Scientist: The target is a zinc-ribbon domain-containing protein from Phascolarctobacterium, possibly just one domain of it: MYCRYCGQQLPDDSAFCSKCGKKVQHDGNIAAEPVKQAAPPAEKVEHCRLELVEIDSPWSLFGNTRNKFQAVTDDGQVIYQSEKFKVSGFSYDGPEEVSKKYRDLVEKAVLTLAVDGWKKLPGCRRRWFELDFERKIKD

The starting antibody Fv is: VH: EVQLQESGPGLVKPGGSLSLSCAASGFTVYDYSMSWVRQTPERGLEWVAYIRRGSDVTYAPSTVKGRFTVSRDNAKNTLYLQMNSLTSEDTAVYYCAAEEPGLYNLFTYWGQGTLVTVSS VL: DIQMTQSPASLSASVGDRVTITCRASENIDDELAWYQQKPGKSPKLLVYNADNLYEGVPSRFSGSGSGTDFSLTISSLQPEDFATYYCQHAFNPPYTFGSGTKLEIK

Predicted complex (target, then binder):
């Protein structure tokens, strides 16, 4: 089987991806509760995700868009925003990881979130920059 | 040729302060993410300060947060570490380090290290 | 903070031997692990990054492997200049922490 987050080939009985650490979904049902495992400990955590947000799509023959990275909590609060940047309409899957420009922006986001106590979780959702984070809620 | 040179050794009493400097040549400190890493025989290597290239974003681990501050002077091409409220646990060899562009969160260039001793 | 556990702490070997040292992370760090070599009186030198990528100028007898939590560094045929202390370091979440080191000594 394959990890749906990073594409790593895994043994068919894997519970977690050995590369990205994301939980493997054996039936693929999104409605299936990941919580069928043991109840969370008394410790409370909050989550955010890094995402690419298109700001606008200026009229252009090349389809270039203006974008930013932002981190958004589960309840929709934006807690981080990068500077704005252009993404070429010729980019197959958006910002490429090999680009120093885009990689630098993502690493800056990770560091800034870490200063505020956020820990990056292993792996990514679909694209290399679609990262998940968690932070312990202070009692 | 890339070179990093830390300031000479320092001796300071507990509770005191010390500022380390690291002169860089062969590259511009603003364009490189820079770190301070310290070493003792008992605790090994410990990352203690970081300043991100092209910005003023910094990080310090909880062991030194609030006591250690990293900064740079681009005109002098020099990295600094301000250390306050020092204890004997801060006695170590301190290295200045730089992250090669394209490699992330790594220490590709190192200075020779400078000894900081915190003792009565 | 992510804890990095190296083993063995020390190892004696002869020139020409094949040596493997290991590093375990306390949590999944993907493949974001580096290896460094340090000789007495010198600063560390990067050998391997991203678990298995050899840094420029490092001899091909060095190789790294692993992902998730378990990683290793292998020297396929020891040379006299390889007797040193080796450290792993994760690059996953700040603070970036190091293993305690493996001292490789000549037998």
């Amino acid at each position: 089987m394959y990890c749906r987050y990073c594409g790593q080939q895994l043994p068919d009985d894997s519970a977690f991806c050995s590369k990205c650490g994301k939980k493997v979904q054996h039936d693929g049902n999104i409605a299936a509760e990941p919580v069928k495992q043991a109840a969370p400990p008394a410790e409370k955590v909050e989550h955010c995700r890094l995402e690419l947000v298109e700001i606008d799509s200026p009229w252009s023959l090349f389809g270039n868009t203006r974008n930013k990275f932002q981190a958004v909590t589960d309840d929709g609060q934006v807690i981080y925003q990068s500077e704005k940047f252009k993404v070429s309409g010729f980019s197959y899957d958006g910002p490429e990881e090999v680009s120093k420009k885009y990689r630098d922006l993502v690493e800056k986001a990770v560091l800034t979130l870490a200063v505020d106590g956020w820990k990056k979780l292993p792996g990514c959702r679909r694209r290399w920059f679609e990262l998940d984070f968690e932070r312990k809620i202070k009692d | 040729e890339v070179q990093l040179q830390e300031s000479g050794p320092g001796l300071v009493k507990p509770g005191g302060s010390l500022s380390l400097s690291c002169a860089a040549s062969g590259f511009t400190v603003y364009d490189y993410s820079m770190s301070w890493v310290r070493q003792t025989p008992e605790r090994g290597l410990e990352w203690v300060a970081y300043i991100r290239r092209g910005s003023d974003v910094t990080y310090a681990p909880s062991t030194v947060k609030g006591r250690f501050t990293v900064s740079r002077d681009n005109a002098k091409n020099t990295l600094y570490l301000q250390m306050n409220s020092l204890t004997s646990e801060d006695t170590a060899v301190y290295y200045c380090a730089a992250e090669e562009p394209g490699l992330y969160n790594l220490f590709t260039y190192w200075g020779q290290g400078t000894l900081v001793t915190v003792s009565s | 903070d992510i804890q990095m556990t190296q083993s063995p702490a020390s190892l004696s070997a002869s020139v020409g031997d094949r040596v493997t040292i290991t590093c375990r992370a306390s949590e999944n760090i993907d493949d974001e692990l580096a290896w460094y070599q340090q000789k007495p009186g010198k600063s560390p030198k990067l050998l391997v990054y991203n678990a298995d990528n050899l840094y420029e100028g490092v001899p091909s007898r060095f190789s790294g492997s692993g992902s998730g939590t378990d990683f290793s560094l292998t020297i396929s045929s020891l040379q006299p200049e390889d007797f040193a202390t080796y450290y792993c370091q994760h690059a996953f979440n700040p603070p970036y922490t190091f293993g305690s080191g493996t001292k490789l000594e000549i037998k």

Where do they meet?

Colleague: The heavy chain (HC) faces a helical stretch of the target around Asp104, Glu107 and Leu111, while the light chain (LC) mainly faces the loop around Lys120 and Pro122. Numbering is sequential along each chain, and residues marked HC or LC are the antibody's; the others are the target's. All structures here are modeled, so every effect on binding is a prediction rather than a measurement.

Scientist: The starting design is our baseline. HC Tyr104 rests against Arg103 and Glu107, and LC Phe92 against Lys120, Leu121 and Pro122. Do HC Y104G and LC F92L together weaken binding?

Colleague: Yes, predicted binding falls sharply, and the model finds no reliable pose. Losing an aromatic ring from each chain probably removes too much packing, though their shares can't be separated.

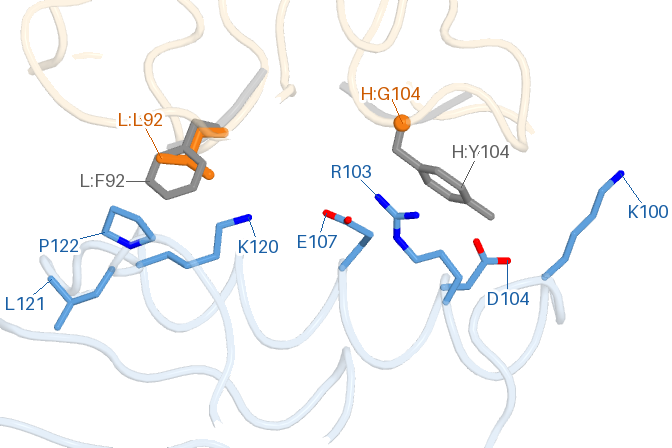
HC Y104G and LC F92L overlaid on the baseline pose near Arg103, Glu107 and Lys120 to Pro122, with old side chains gray, new ones orange and target residues blue. The close-ups each come from a single predicted structure, whose polar contacts are dashed; the text counts only contacts that most of the models share.

Scientist: How would you characterise LC F92I alone, at that same contact with Lys120 to Pro122?

Colleague: Very unfavourable in the prediction, with no dependable placement. Isoleucine is still hydrophobic, so the loop seems to need something more specific, perhaps the flat ring.

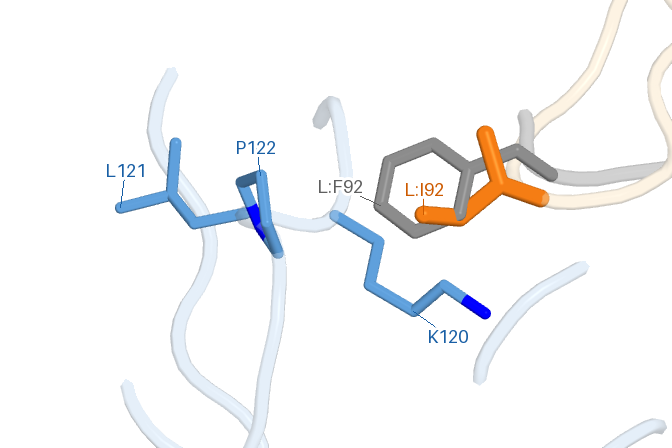
LC F92I overlaid on the baseline pose beside Lys120, Leu121 and Pro122.

Scientist: LC Asp30 touches Pro122 and hydrogen-bonds to the Gly123 backbone, and LC Glu32 forms a salt bridge with Lys120. Do LC D30N and E32W raise, lower or preserve binding?

Colleague: They are expected to lower it greatly, leaving the pose uncertain. Both remove negative charge facing a basic loop, which is a plausible cause.

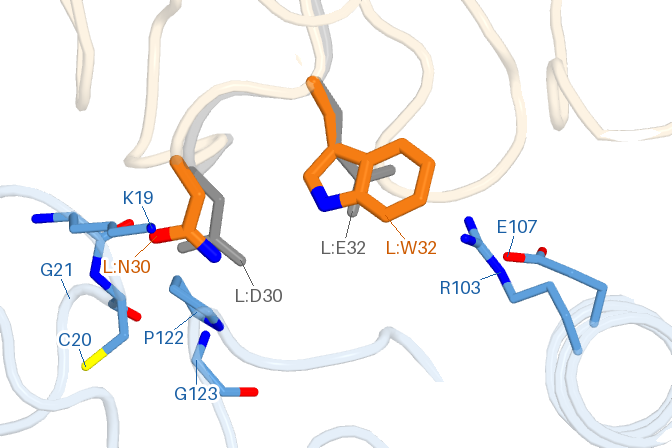
LC D30N and E32W overlaid on the baseline pose, with Arg103, Glu107, Pro122 and Gly123 among the target residues shown.

Scientist: HC Tyr50 and HC Tyr59 both lie against Leu111. Does the step with HC Y50H and Y59R weaken binding?

Colleague: Yes, according to the prediction. The pose moves, HC Arg59 still reaches Leu111, and HC His50 has no stable contact. HC Tyr104 gains packing and a hydrogen bond with Asp104, but that apparently can't offset the poorer hydrophobic cover for Leu111.

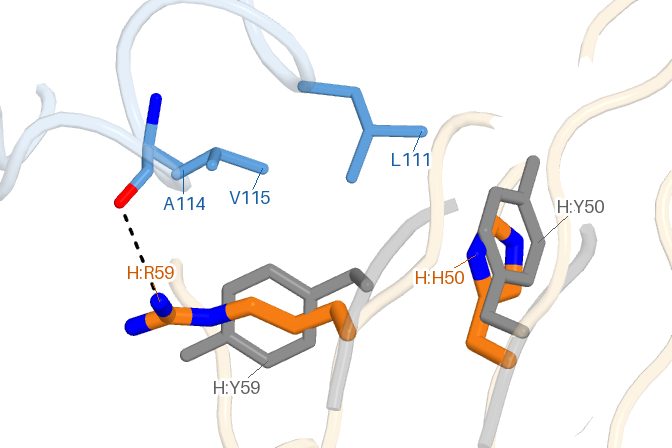
HC Y50H and Y59R near Leu111, Ala114 and Val115.

Scientist: What is the effect of HC Y50K with LC F92M, replacing rings that touch Leu111 and the Lys120 loop, respectively?

Colleague: Modeled binding suffers badly, and no trustworthy pose emerges. A charge beside Leu111 and a flexible chain against the loop could each be responsible.

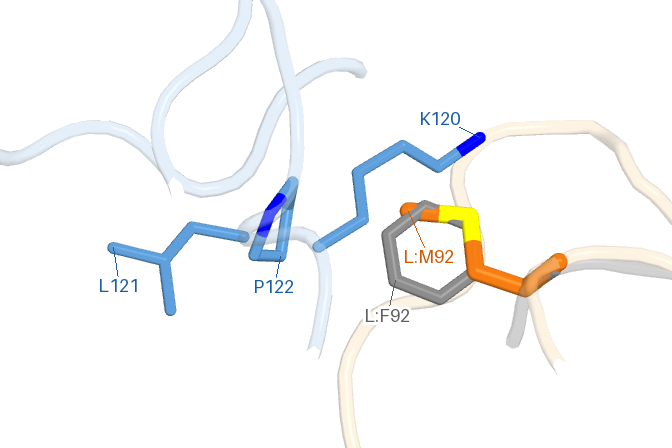
LC F92M overlaid on the baseline pose beside Lys120, Leu121 and Pro122.

Scientist: HC Y104H and LC F92Y keep rings at the contacts with Arg103 and Glu107 and with the loop. Does binding rise, fall or hold?

Colleague: It is predicted to fall steeply, without a settled pose. Aromatic character alone appears insufficient: histidine is smaller, tyrosine adds a hydroxyl, and either might spoil the fit.

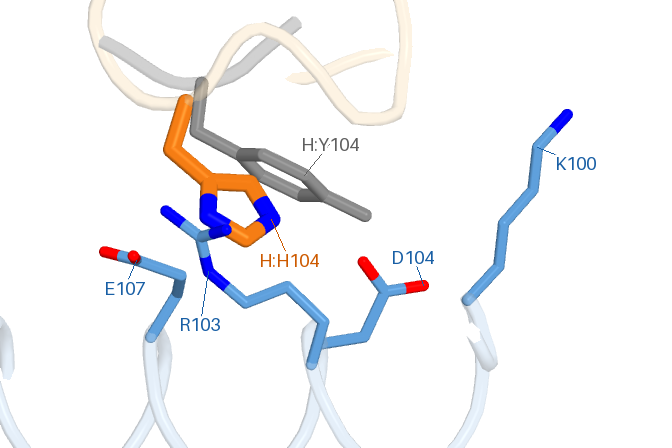
HC Y104H overlaid on the baseline pose near Lys100, Arg103, Asp104 and Glu107.

Scientist: HC Arg52 forms a salt bridge with Asp104, hydrogen-bonds to its backbone, and leans on Lys108 and Leu111. Does HC R52E weaken binding when combined with LC D30V and F92H, at the Pro122, Gly123 and Lys120 contacts?

Colleague: Yes, the prediction is weaker, with a shifted pose. HC Glu52 keeps Lys108 and Leu111 but loses Asp104, to which HC Tyr104 now hydrogen-bonds. LC Val30 touches Tyr5 and Pro122 but loses the Gly123 bond. LC His92 hydrogen-bonds with Lys120 and touches Pro122, giving up Leu121. Any of those losses could matter, as could placing an acid near Asp104.

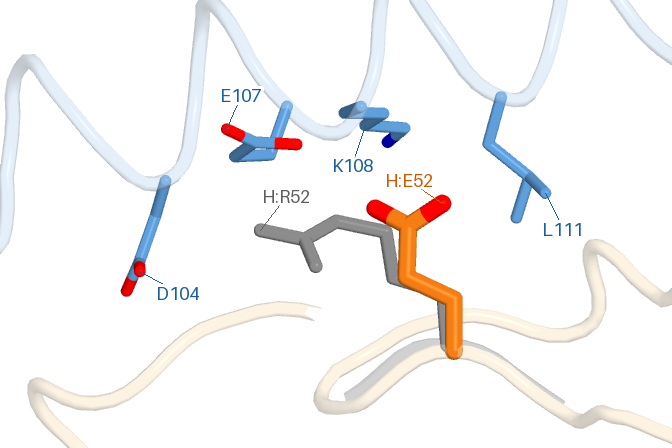
HC R52E near Asp104, Glu107, Lys108 and Leu111.

Scientist: HC Tyr59 touches Leu111, HC Gly102 only grazes Lys100, and LC Asn28 meets Pro122. How do HC Y59R, HC G102S and LC N28S fare together?

Colleague: Very unfavourably: computed binding drops and the antibody can't be placed reliably. Y59R also appeared in an earlier weakened design, which makes it a suspect, but it hasn't been isolated.

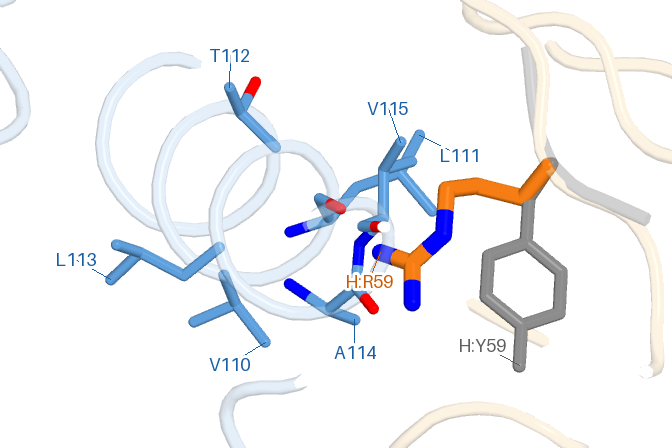
HC Y59R overlaid on the baseline pose near Leu111, Ala114 and Val115.

Scientist: HC R52K keeps the positive charge facing Asp104, and LC D30L replaces the acid at Pro122 and Gly123. Is binding raised, lowered or preserved?

Colleague: Greatly lowered in the model, again with no clear pose. Lysine lacks arginine's broad, flat end, and leucine's side chain can't hydrogen-bond to Gly123. Either might explain it.

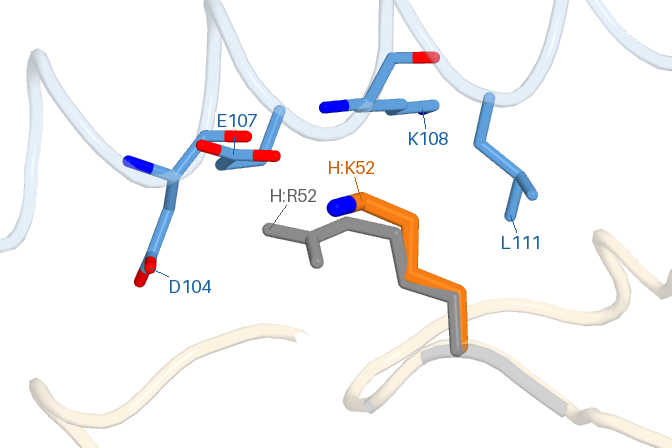
HC R52K overlaid on the baseline pose near Asp104, Glu107, Lys108 and Leu111.

Scientist: HC Val57 also sits against Leu111. Does HC V57L weaken binding?

Colleague: No, it is predicted to strengthen it, and this becomes the baseline. HC Leu57 still contacts Leu111, and the pose shifts. The longer hydrophobic side chain may fit the helix more snugly, although the contacts alone don't establish why.

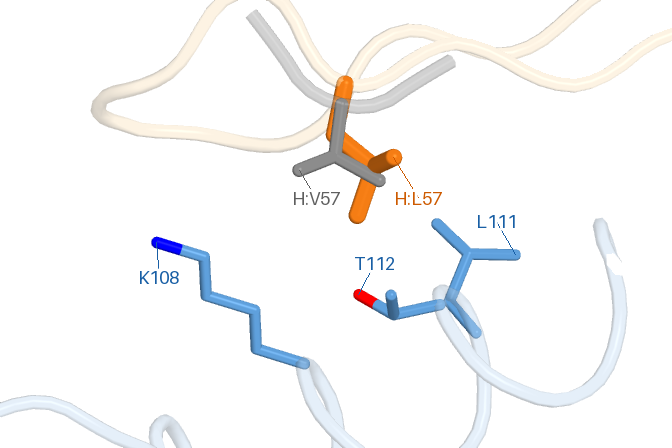
HC V57L near Lys108, Leu111 and Thr112.

Scientist: HC Arg52 now touches Glu107 as well as Asp104, Lys108 and Leu111, and LC Asp30 still meets Pro122 and Gly123. Characterise HC R52W with LC D30E.

Colleague: Favourable: predicted binding improves, and both edits join the baseline. HC Trp52 gives up the bonds to Asp104 but lies across all those helix residues. LC Glu30 keeps the earlier contacts and adds a salt bridge to Arg125. HC Leu57 also reaches Lys108, and HC Tyr104 meets Asp104. A broad ring and a longer acid may both help; the step doesn't separate them. It does suggest that HC position 52 needs no positive charge.

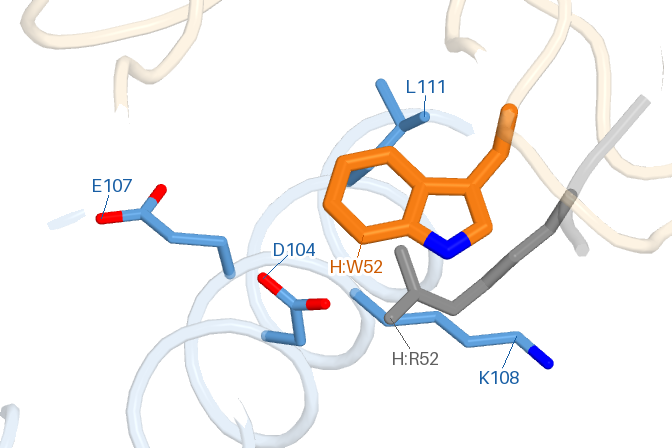
HC R52W near Asp104, Glu107, Lys108 and Leu111.

Scientist: HC Asn105 hydrogen-bonds to Glu107. Does HC N105K raise, lower or preserve binding?

Colleague: It roughly preserves predicted binding, so the baseline stays. The lysine forms a salt bridge with Glu107 but sits close to Arg103 and Lys120. Attraction and repulsion probably cancel.

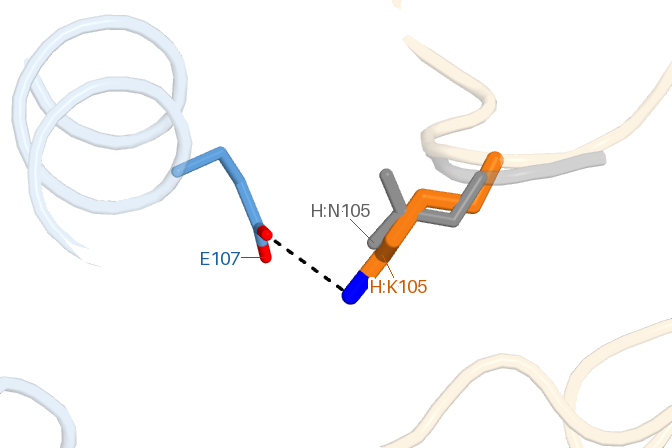
HC N105K beside Glu107.

Scientist: Do HC Y50L and LC F92L weaken binding, replacing the rings on Leu111 and on Lys120 to Pro122?

Colleague: Yes, modeled binding declines. HC Leu50 hardly reaches Leu111. LC Leu92 touches Lys120 and bonds to it through its own backbone, but loses Leu121 and Pro122, and the LC Glu32 salt bridge disappears. LC Glu27 gains a bridge to Lys119 and LC Pro94 meets Leu111, yet these seemingly don't make up for the losses.

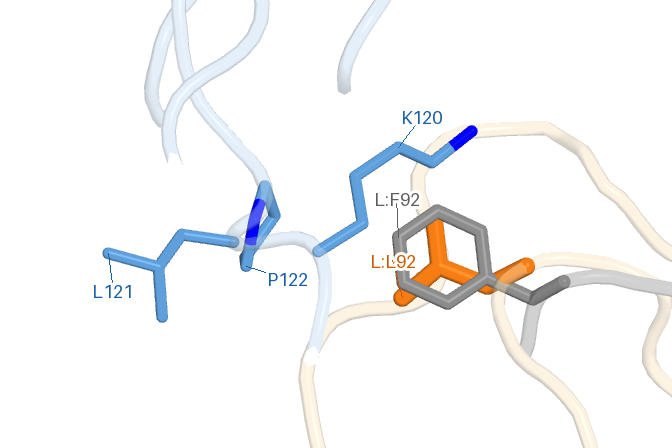
LC F92L beside Lys120, Leu121 and Pro122.

Scientist: HC Arg53 forms a salt bridge with Asp104, HC Asn105 bonds to Glu107, and LC Asn93 touches Lys119 and Lys120, bonding to the latter's backbone. What is the effect of HC R53K, HC N105G and LC N93T?

Colleague: Binding is expected to improve, and all three carry forward. HC Lys53 keeps the bridge, while HC Gly105 has no lasting contact. LC Thr93 keeps the Lys120 contacts but leaves Lys119, which pairs with LC Glu27. That pairing may help, though it also arose in the previous, weaker design, so the contacts don't fully explain the gain.

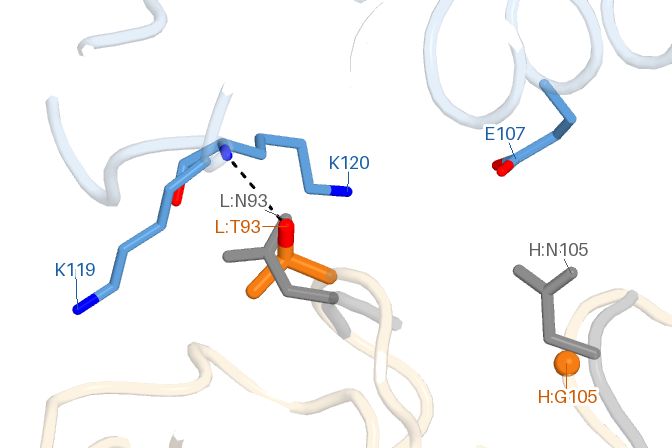
LC N93T and HC N105G near Glu107, Lys119 and Lys120.

Scientist: HC Gly102 just brushes Lys100. Does HC G102E raise, lower or preserve binding?

Colleague: Predicted binding is about the same, so the edit isn't kept. The glutamate rests against Lys100 without a salt bridge. HC Lys65 gains a hydrogen bond to the Val115 backbone, while HC Lys53 comes near the like charge of Lys100. These changes may offset one another.

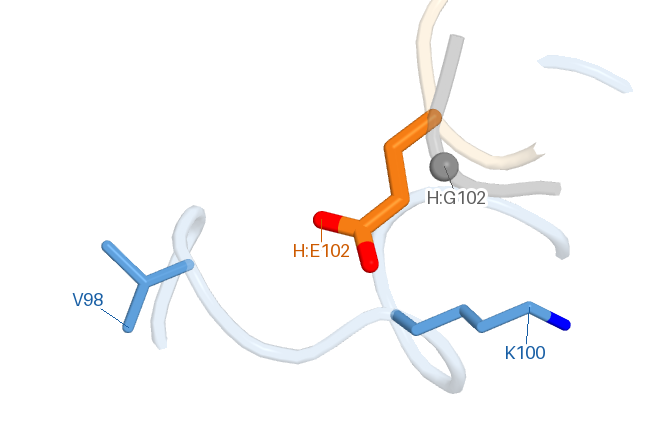
HC G102E near Val98 and Lys100.

Scientist: Which design is best overall?

Colleague: The one with HC R52W, R53K, V57L and N105G plus LC D30E and N93T. It is predicted to bind far better than the start, with a confidently modeled interface.

Its sequence is: VH: EVQLQESGPGLVKPGGSLSLSCAASGFTVYDYSMSWVRQTPERGLEWVAYIWKGSDLTYAPSTVKGRFTVSRDNAKNTLYLQMNSLTSEDTAVYYCAAEEPGLYGLFTYWGQGTLVTVSS VL: DIQMTQSPASLSASVGDRVTITCRASENIEDELAWYQQKPGKSPKLLVYNADNLYEGVPSRFSGSGSGTDFSLTISSLQPEDFATYYCQHAFTPPYTFGSGTKLEIK

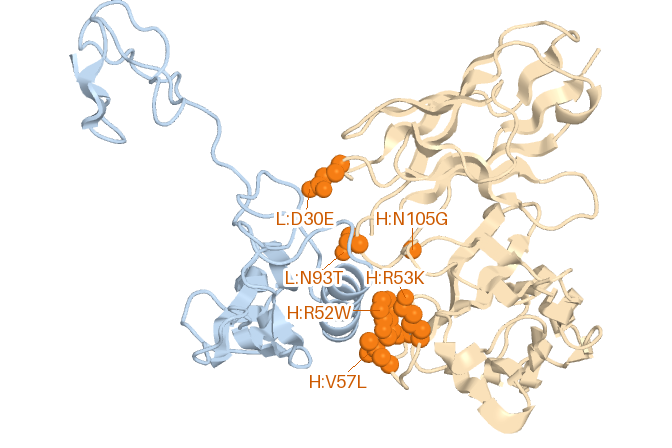
The whole final complex, with the target pale blue, the binder pale orange and side chains that differ from the start as orange spheres.

Scientist: So what does this target want from a binder?

Colleague: On the helix, the predictions favor broad hydrophobic cover around Leu111, from HC Tyr50, Trp52, Leu57 and Tyr59. HC Tyr104 lies over Arg103, Asp104 and Glu107, and HC Lys53 supplies a positive partner for Asp104. The side-chain bond from HC position 105 to Glu107 looks dispensable.

On the loop, they favor LC Phe92 across Lys120 to Pro122, with LC Thr93 bonding to the backbone and acids facing the basic residues: LC Glu27 for Lys119, LC Glu32 for Lys120 and LC Glu30 for Arg125.

Avoid replacing LC Phe92, shrinking or charging the interface tyrosines, or removing the acids at LC positions 30 and 32. Designs with such edits all have weaker predicted binding, although only LC F92I shows this in isolation. Added charges at HC positions 102 and 105 bring no predicted gain.